The target is the bacterial Holliday junction branch migration complex subunit RuvB.

Target sequence: MELSDEGAHEVARRARGTPRIANRLLRRVRDFAEVRANGVISGSVAAQALDMLNVDAEGFDYMDRKLLLAIIDKFTGGPVGLDNLAAAIGEERETIEDVIEPFLIQQGFIQRTPRGRLATQHAYRHFGLEREE

Starting minibinder, our first template: SAEDERLVRFARALIYYLRRELRKPGPIPFPVIVFMRQAWFALYERSEGNPALKRALKIARKLMKRAFEKMMQ

The predicted pose of the binder on its target:
């Protein structure tokens, strides 16, 4: 089981900035793996799959949008606790805390506060929405 | 199934790569973490009915948490 260094380096180089993730990226990765798969993930297959991911990595993942819109629409921008947020989007607390939030916090879409999570002005502008006062 | 086994192997490759990055001195480059996160989401969406994949994804999740923590230092 091996991931090539060239594939990893190429992905890192291309995944800069503020990419959004589209459902089409996920479908393309699946299709590529199915066409190329012989039951073994070689360095070459992994590198090609990584290259395909990097091409479309400029968008939000569906899960990112689902979380942000839940905060904005269901909780009026927050603050909202992790348990309530997890229940609202049907995801595990650990998935939100470990995978989804760190990216959104780093990109400035969410703030953690003592009272919970807040969607930032940046998040509202991203969706073309007006923040309630 | 053959598809399920391929996905598990890809998840294990993800784990290996994350561990390798965590062993290096210094912060993990942000684009590398973003890529690992993208790969995790792609596998997660296809994990229904595949307990081995779900187990591998839990391991990868914990490693990504460490990777974000290391990057933020």
């Amino acid at each position: 089981m091996e991931l090539s260094d060239e594939g990893a380096h190429e992905v890192a180089r291309r995944a800069r900035g503020t990419p959004r993730i589209a459902n089409r990226l996920l479908r393309r990765v699946r299709d590529f793996a199915e066409v190329r798969a012989n039951g073994v993930i070689s360095g070459s297959v992994a590198a090609q799959a990584l290259d395909m991911l990097n091409v479309d990595a400029e968008g939000f993942d569906y899960m990112d949008r689902k979380l942000l819109l839940a905060i904005i629409d269901k909780f009026t921008g927050g603050p909202v606790g992790l348990d309530n947020l997890a229940a609202a989007i049907g995801e595990e607390r650990e998935t939100i805390e470990d995978v989804i939030e760190p990216f959104l916090i780093q990109q400035g879409f969410i703030q953690r506060t003592p009272r919970g999570r807040l969607a930032t002005q940046h998040a509202y502008r991203h969706f073309g929405l007006e923040r309630e006062e | 199934s053959a598809e399920d086994e391929r996905l598990v192997r890809f998840a294990r490759a993800l784990i290996y790569y994350l561990r390798r990055e965590l062993r290096k001195p210094g912060p993990i480059p942000f684009p590398v973490i973003v890529f690992m996160r993208q790969a995790w989401f792609a596998l997660y969406e296809r994990s229904e009915g595949n307990p081995a994949l779900k187990r591998a994804l839990k391991i990868a999740r914990k490693l990504m948490k460490r990777a974000f923590e290391k990057m933020m230092q």

All the structures and binding changes we discuss are computed predictions, unconfirmed by measurement.

We begin with the binder edits R46→Y, R61→Q and F68→M, which together score about level with the template. Position 46 sheds a positive charge near the target's R30, and M68 reaches target V99 as well as P102 and F103. Position 61, however, trades salt bridges to the target's E92 and D98 for a hydrogen bond to D98. The pose shifts, and gains may be cancelling losses. We keep the template.

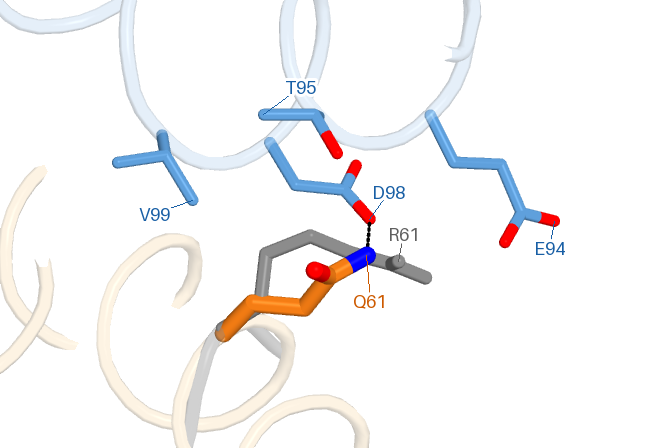
R61→Q near target E94, D98 and V99, with the old binder laid onto the new pose, the old side chain gray, the new one orange and target residues blue. Dashes in these pictures mark polar contacts in a single prediction; the text goes by what most predictions agree on, which may be fewer bonds.

The pair R6→I and R37→W is predicted to bind more weakly. In the template, R6 only grazes the target, but R37 forms a salt bridge with target D64, hydrogen-bonds to the backbone of V99 and I100, and lies against F103. Tryptophan cannot reproduce that charged network, which may be why this design has no reliable pose.

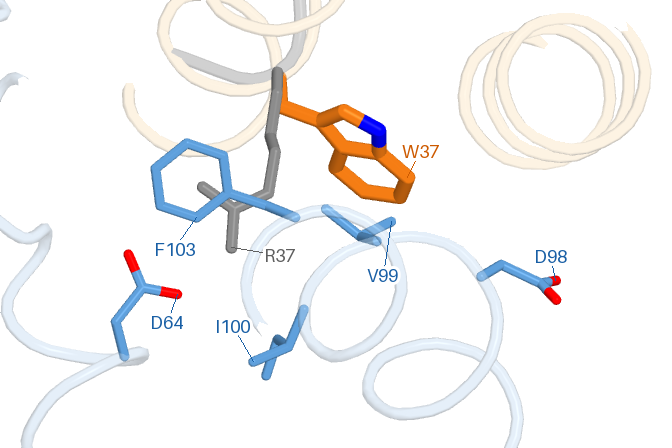
R37→W on the template's pose, beside target D64, V99, I100 and F103.

Combining F30→E with F41→W is computed to be unfavorable. The template's F30 rests on target F103 and Q106, and its F41 on D61, M63, V99 and I100. The new placement is uncertain, so either the added charge or the larger ring could be responsible.

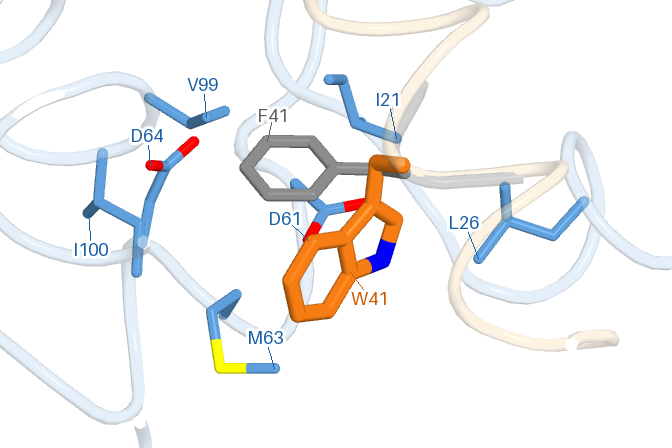
F41→W on the template's pose, among target D61, M63, V99 and I100.

With F10→V, R20→K and A42→S, predicted binding is essentially unchanged, and the template stays. As the pose shifts, position 10 on the first helix finds the target's M52, while position 42 moves from target L26 to L53. Neither side chain at 20 holds a steady contact.

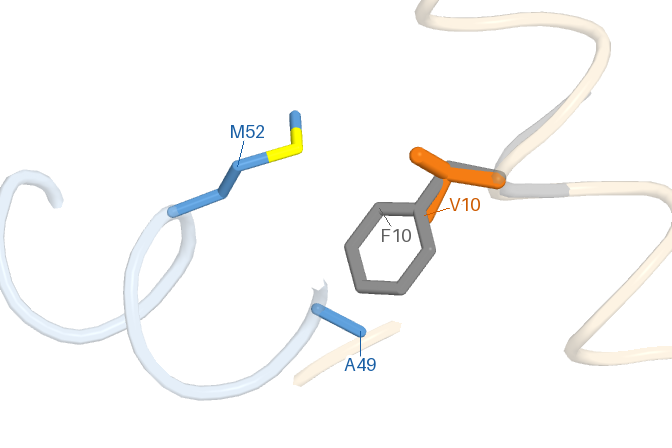
F10→V near target A49 and M52, with the old binder laid onto the new pose.

The design carrying R9→T, F35→T and R61→Y is inferior by the score. It gives up a ring that covers the target's L50 and L53, and an arginine that pairs with target E92 and D98. Those losses seem likelier causes than the edit to the peripheral R9, but we have no dependable pose to check.

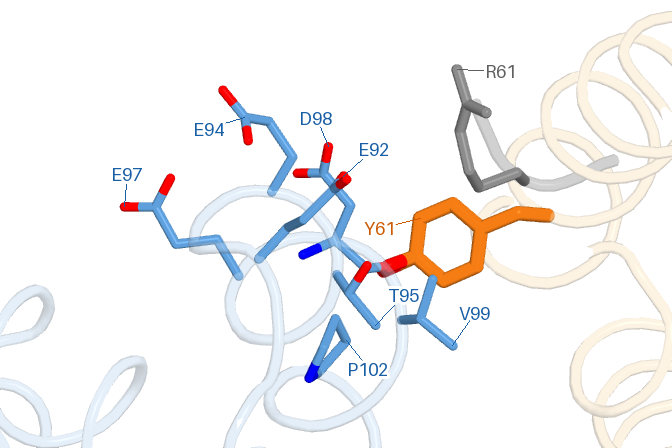
R61→Y with target E92, E94, D98 and V99.

Now take F10→I and V32→E, a design predicted to bind more tightly. Neither original residue has a steady partner. In the shifted pose, I10 meets the target's A49 and M52, and E32 forms a salt bridge with target R28. More of the first helix engages too, with binder R6, A13 and Y16 touching target Q48, F32 and V35, respectively. This broader footprint may outweigh the loss of the binder's F35 contact with target L50 and its R61 bridge to target D98. Both edits enter the template.

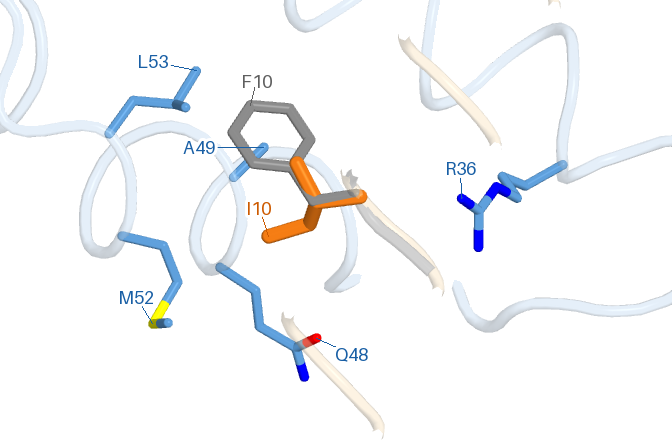
F10→I near target A49, M52 and L53, with the old binder laid onto the new pose.

Adding F30→R, I33→Y and F41→L gives a design that is far superior by the score. R30 keeps contact with the target's F103 while leaving Q106 and Q107, and Y33 newly joins it on that ring. L41 holds target V99 and I100 but withdraws from D61 and M63. Nearby, binder Y44 and E45 gain target T95 and M63, and binder R61 switches its salt bridge from target E92 to D98. A smaller residue at 41 may let the second helix settle better, though we cannot divide the credit. This becomes the template.

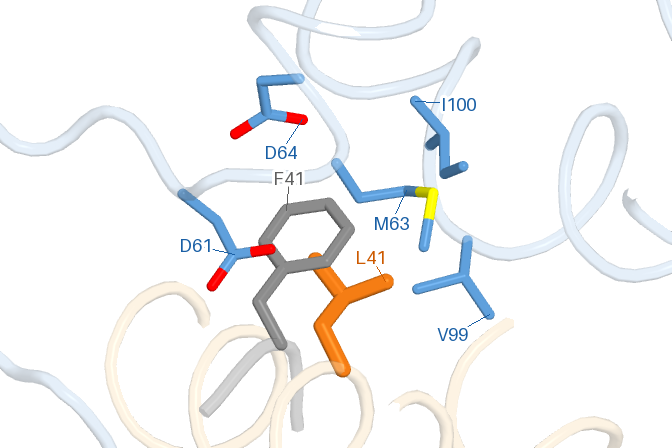
F41→L among target D61, M63, V99 and I100.

R37→N together with W40→Q is predicted to bind far more weakly. Asparagine is uncharged and probably too short to link the target's D64 with the V99 and I100 backbone. Glutamine lacks the ring that lies on target T95 and V99. Either loss could matter, and the design cannot be placed with confidence.

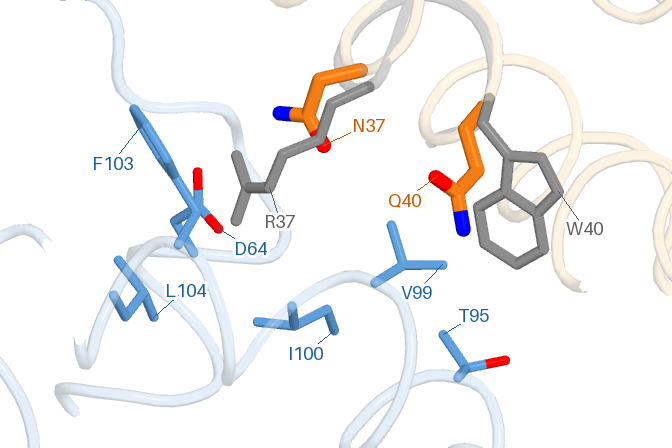
R37→N and W40→Q on the template's pose, near target D64, T95, V99 and I100.

The edits I10→Y and R61→N are computed to be strongly unfavorable. Position 10 keeps the target's M52 but loses F32. N61 still touches target D98, but without the salt bridge or the contact with E94. Binder L41 also slips off target I100, although binder M64 gains V99. Lost charge pairing, a poorly fitting tyrosine, or both could explain the drop.

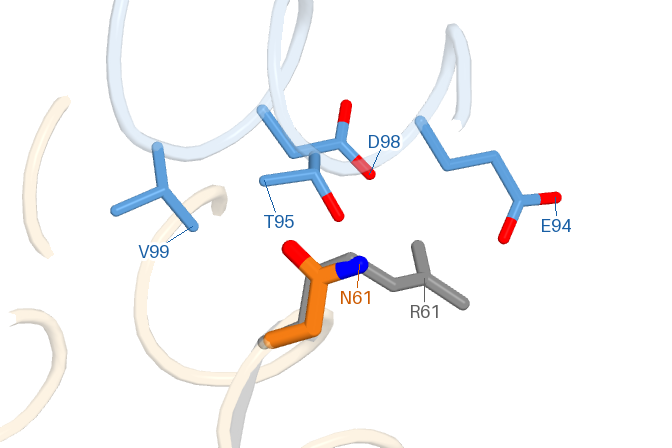
R61→N beside target E94, T95, D98 and V99.

On its own, Y16→R leaves the score about where it is. The tyrosine rests on the target's V35, whereas the arginine merely brushes A37. The pose shifts and binder I10 picks up target L26 and V29, perhaps in compensation. The template keeps Y16.

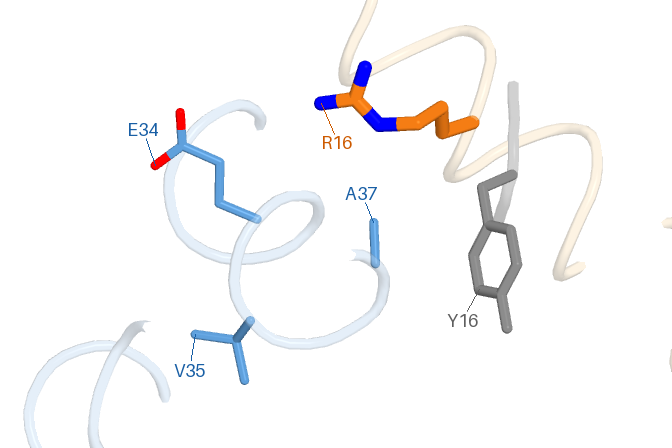
Y16→R near target E34, V35 and A37.

A design with R9→Y, R30→H and R37→W is far inferior by the score. In the template, R9 has no steady partner and R30 leans on the target's F103. No trustworthy pose emerges, and the loss of R37's links to target D64 and the nearby backbone is again our leading suspect.

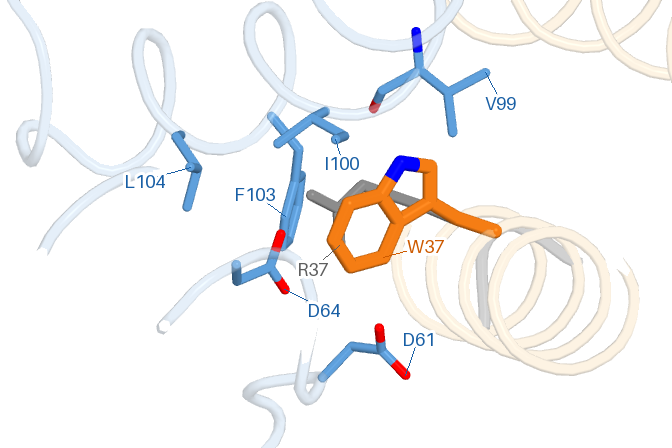
R37→W on the template's pose, with target D64, V99, I100 and F103.

The single edit W40→F is computed to be favorable. Tryptophan touches the target's T95 and V99, and phenylalanine keeps only V99. But the pose adjusts, bringing binder Y17, F35 and M64 onto target F32, L25 and V99, respectively. The smaller ring probably lets all three helices seat better, so an edit can give up a local contact and still help the whole interface. F40 joins the template.

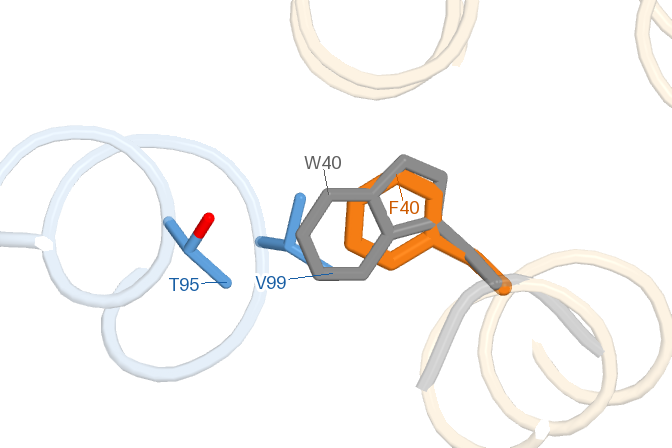
W40→F beside target T95 and V99, with the old binder laid onto the new pose.

I10→L makes little difference to predicted binding. In the current template I10 sits on the target's L26, and leucine reaches A22 instead. Similar aliphatic side chains seem interchangeable here, and we retain I10.

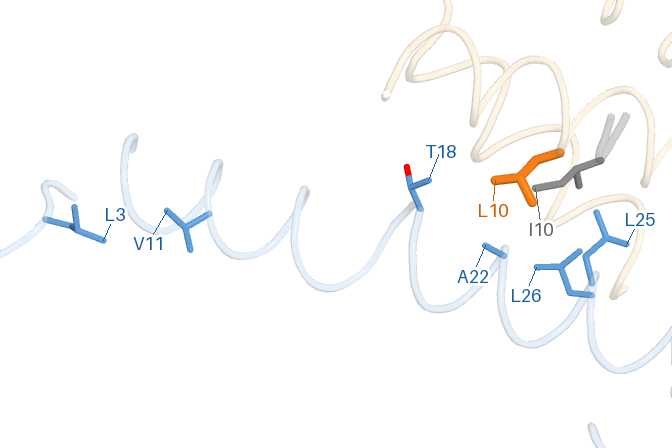
I10→L near target A22, L25 and L26.

Next come R20→E, Y44→S and K65→R, and the design is predicted to bind more weakly. E20 removes a like charge near the target's R36, and R65 adds a salt bridge to target D98. Yet the template's Y44 spans target M63, E91, E92 and T95, hydrogen-bonding to E91 and the E92 backbone. Serine keeps only the bond to E91, and binder E45 loses target M63. The lost packing plausibly outweighs the better charge pairing.

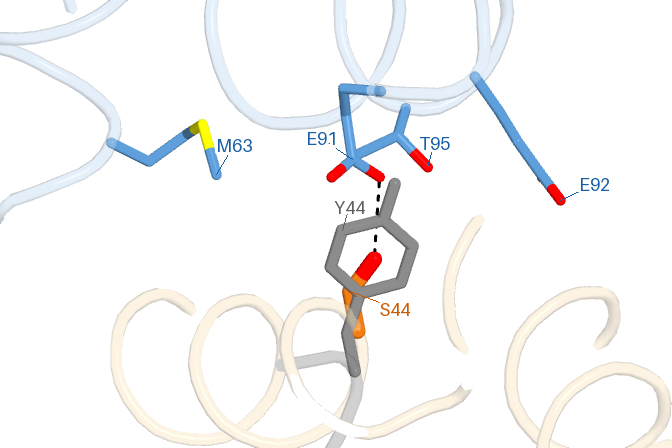
Y44→S with target M63, E91, E92 and T95.

The combination of R37→P and R61→H is computed to be strongly unfavorable. It removes the two arginines that form salt bridges with the target's D64 and D98, respectively. Proline cannot donate hydrogen bonds to the target's backbone and may kink the second helix, while histidine is shorter than arginine and mostly uncharged. With the pose uncertain, these remain plausible causes that we cannot separate.

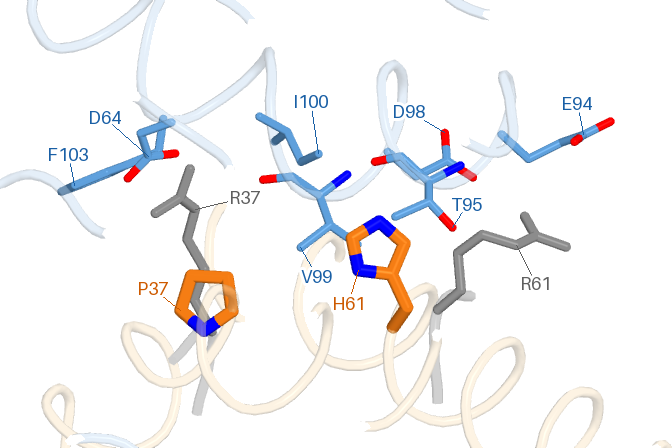
R37→P and R61→H on the template's pose, near target D64, D98, V99 and I100.

Pairing E3→Y with Y44→L is inferior by the score. Position 3 gains the target's M52, but L44 touches only target E91, and its side chain cannot hydrogen-bond. In the shifted pose, binder Y17, L41 and E45 lose target F32, V99 and M63, respectively. Hydrophobic character alone seems a poor substitute for tyrosine's ring and hydroxyl.

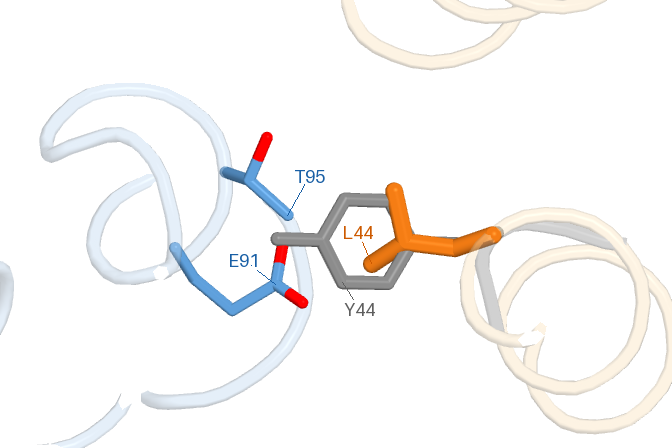
Y44→L beside target E91 and T95, with the old binder laid onto the new pose.

With P31→A, E32→V and A39→V, the design scores on a par with the template, which we keep. In the template's present pose, P31 and E32 only skim the target's L50, and A39 its L25. None of the replacements finds a lasting partner. As the binder shifts, its F35 leaves target L25 and R28 while its Y17 gains target I41, changes that may offset each other.

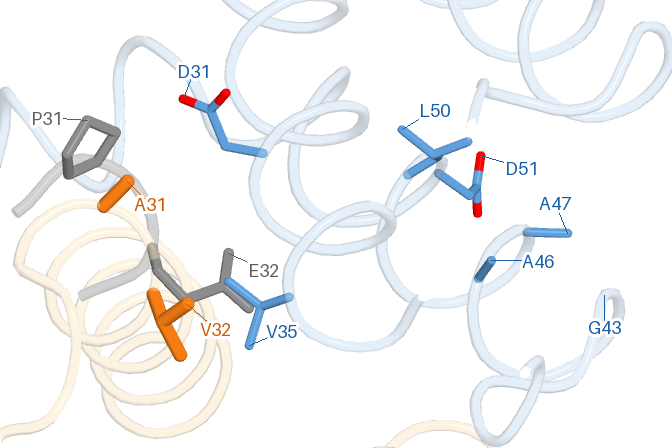
E32→V and P31→A near target A46, A47 and L50.

The design with Y33→F, L41→F and L43→Q is predicted to bind far more weakly. Position 33 stays on the target's F103, and neither residue at 43 has a steady target contact. F41 keeps target M63, V99 and I100 and adds D61, so the local contacts do not explain the drop. In the shifted pose, the binder's P31 backbone hydrogen-bonds to target R28, but its F35 loses target L25 and its R9 nears the like-charged target R36. The bulkier ring at 41 may displace the helix, or the polar Q43 may unsettle the binder's own fold.

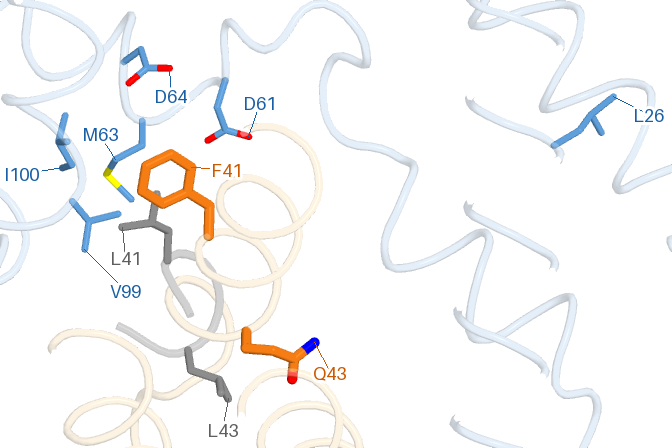
L41→F and L43→Q with target D61, M63, V99 and I100.

Our best design overall is therefore the template carrying F10→I, F30→R, V32→E, I33→Y, W40→F and F41→L. It is far superior to the start by the score, and its interface is predicted with confidence.

Final sequence: SAEDERLVRIARALIYYLRRELRKPGPIPRPEYVFMRQAFLALYERSEGNPALKRALKIARKLMKRAFEKMMQ

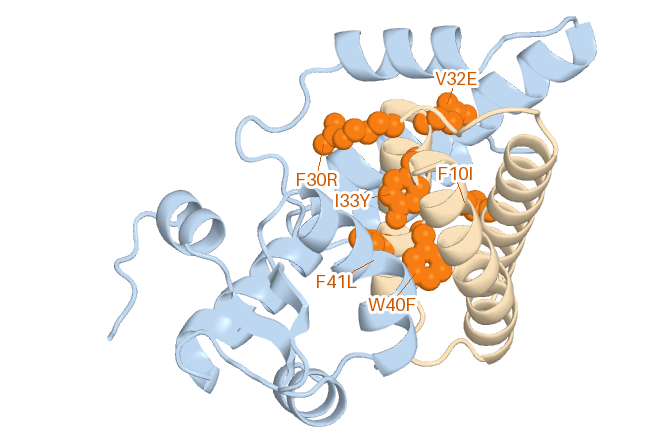
The whole final complex, with the target pale blue, the binder pale orange and the side chains that differ from the start as orange spheres.

What does RuvB want from a binder? The predictions favor a second helix anchored by arginine at 37, which ties the target's D64 to its V99 and I100 backbone. Beside it they favor hydrophobic side chains of moderate size, F40 and L41, over target V99, I100 and M63. Tyrosine at 44 supplies both packing and hydrogen bonds around target E91 and E92. Binder R30, Y33 and V34 gather on target F103, and the ring of binder F35 covers target L25 and L50.

On the flanking helices, the predictions favor an aliphatic residue at 10, near target L26, and a long, positive side chain at 61, facing target E94 and D98. Binder Y17 extends the interface to target F32, and binder M64, F68 and M71 line target V99, P102 and F103. Binder positions 16, 31, 32 and 39 appear more tolerant.

The predictions argue against replacing R37, putting a large ring at 41, or shrinking Y44, and they mostly disfavor losing the charge at 61. Each of those edits comes with others, so the case rests on recurring patterns. The one isolated gain, W40→F, suggests that how the whole binder seats can matter more than how much one side chain touches.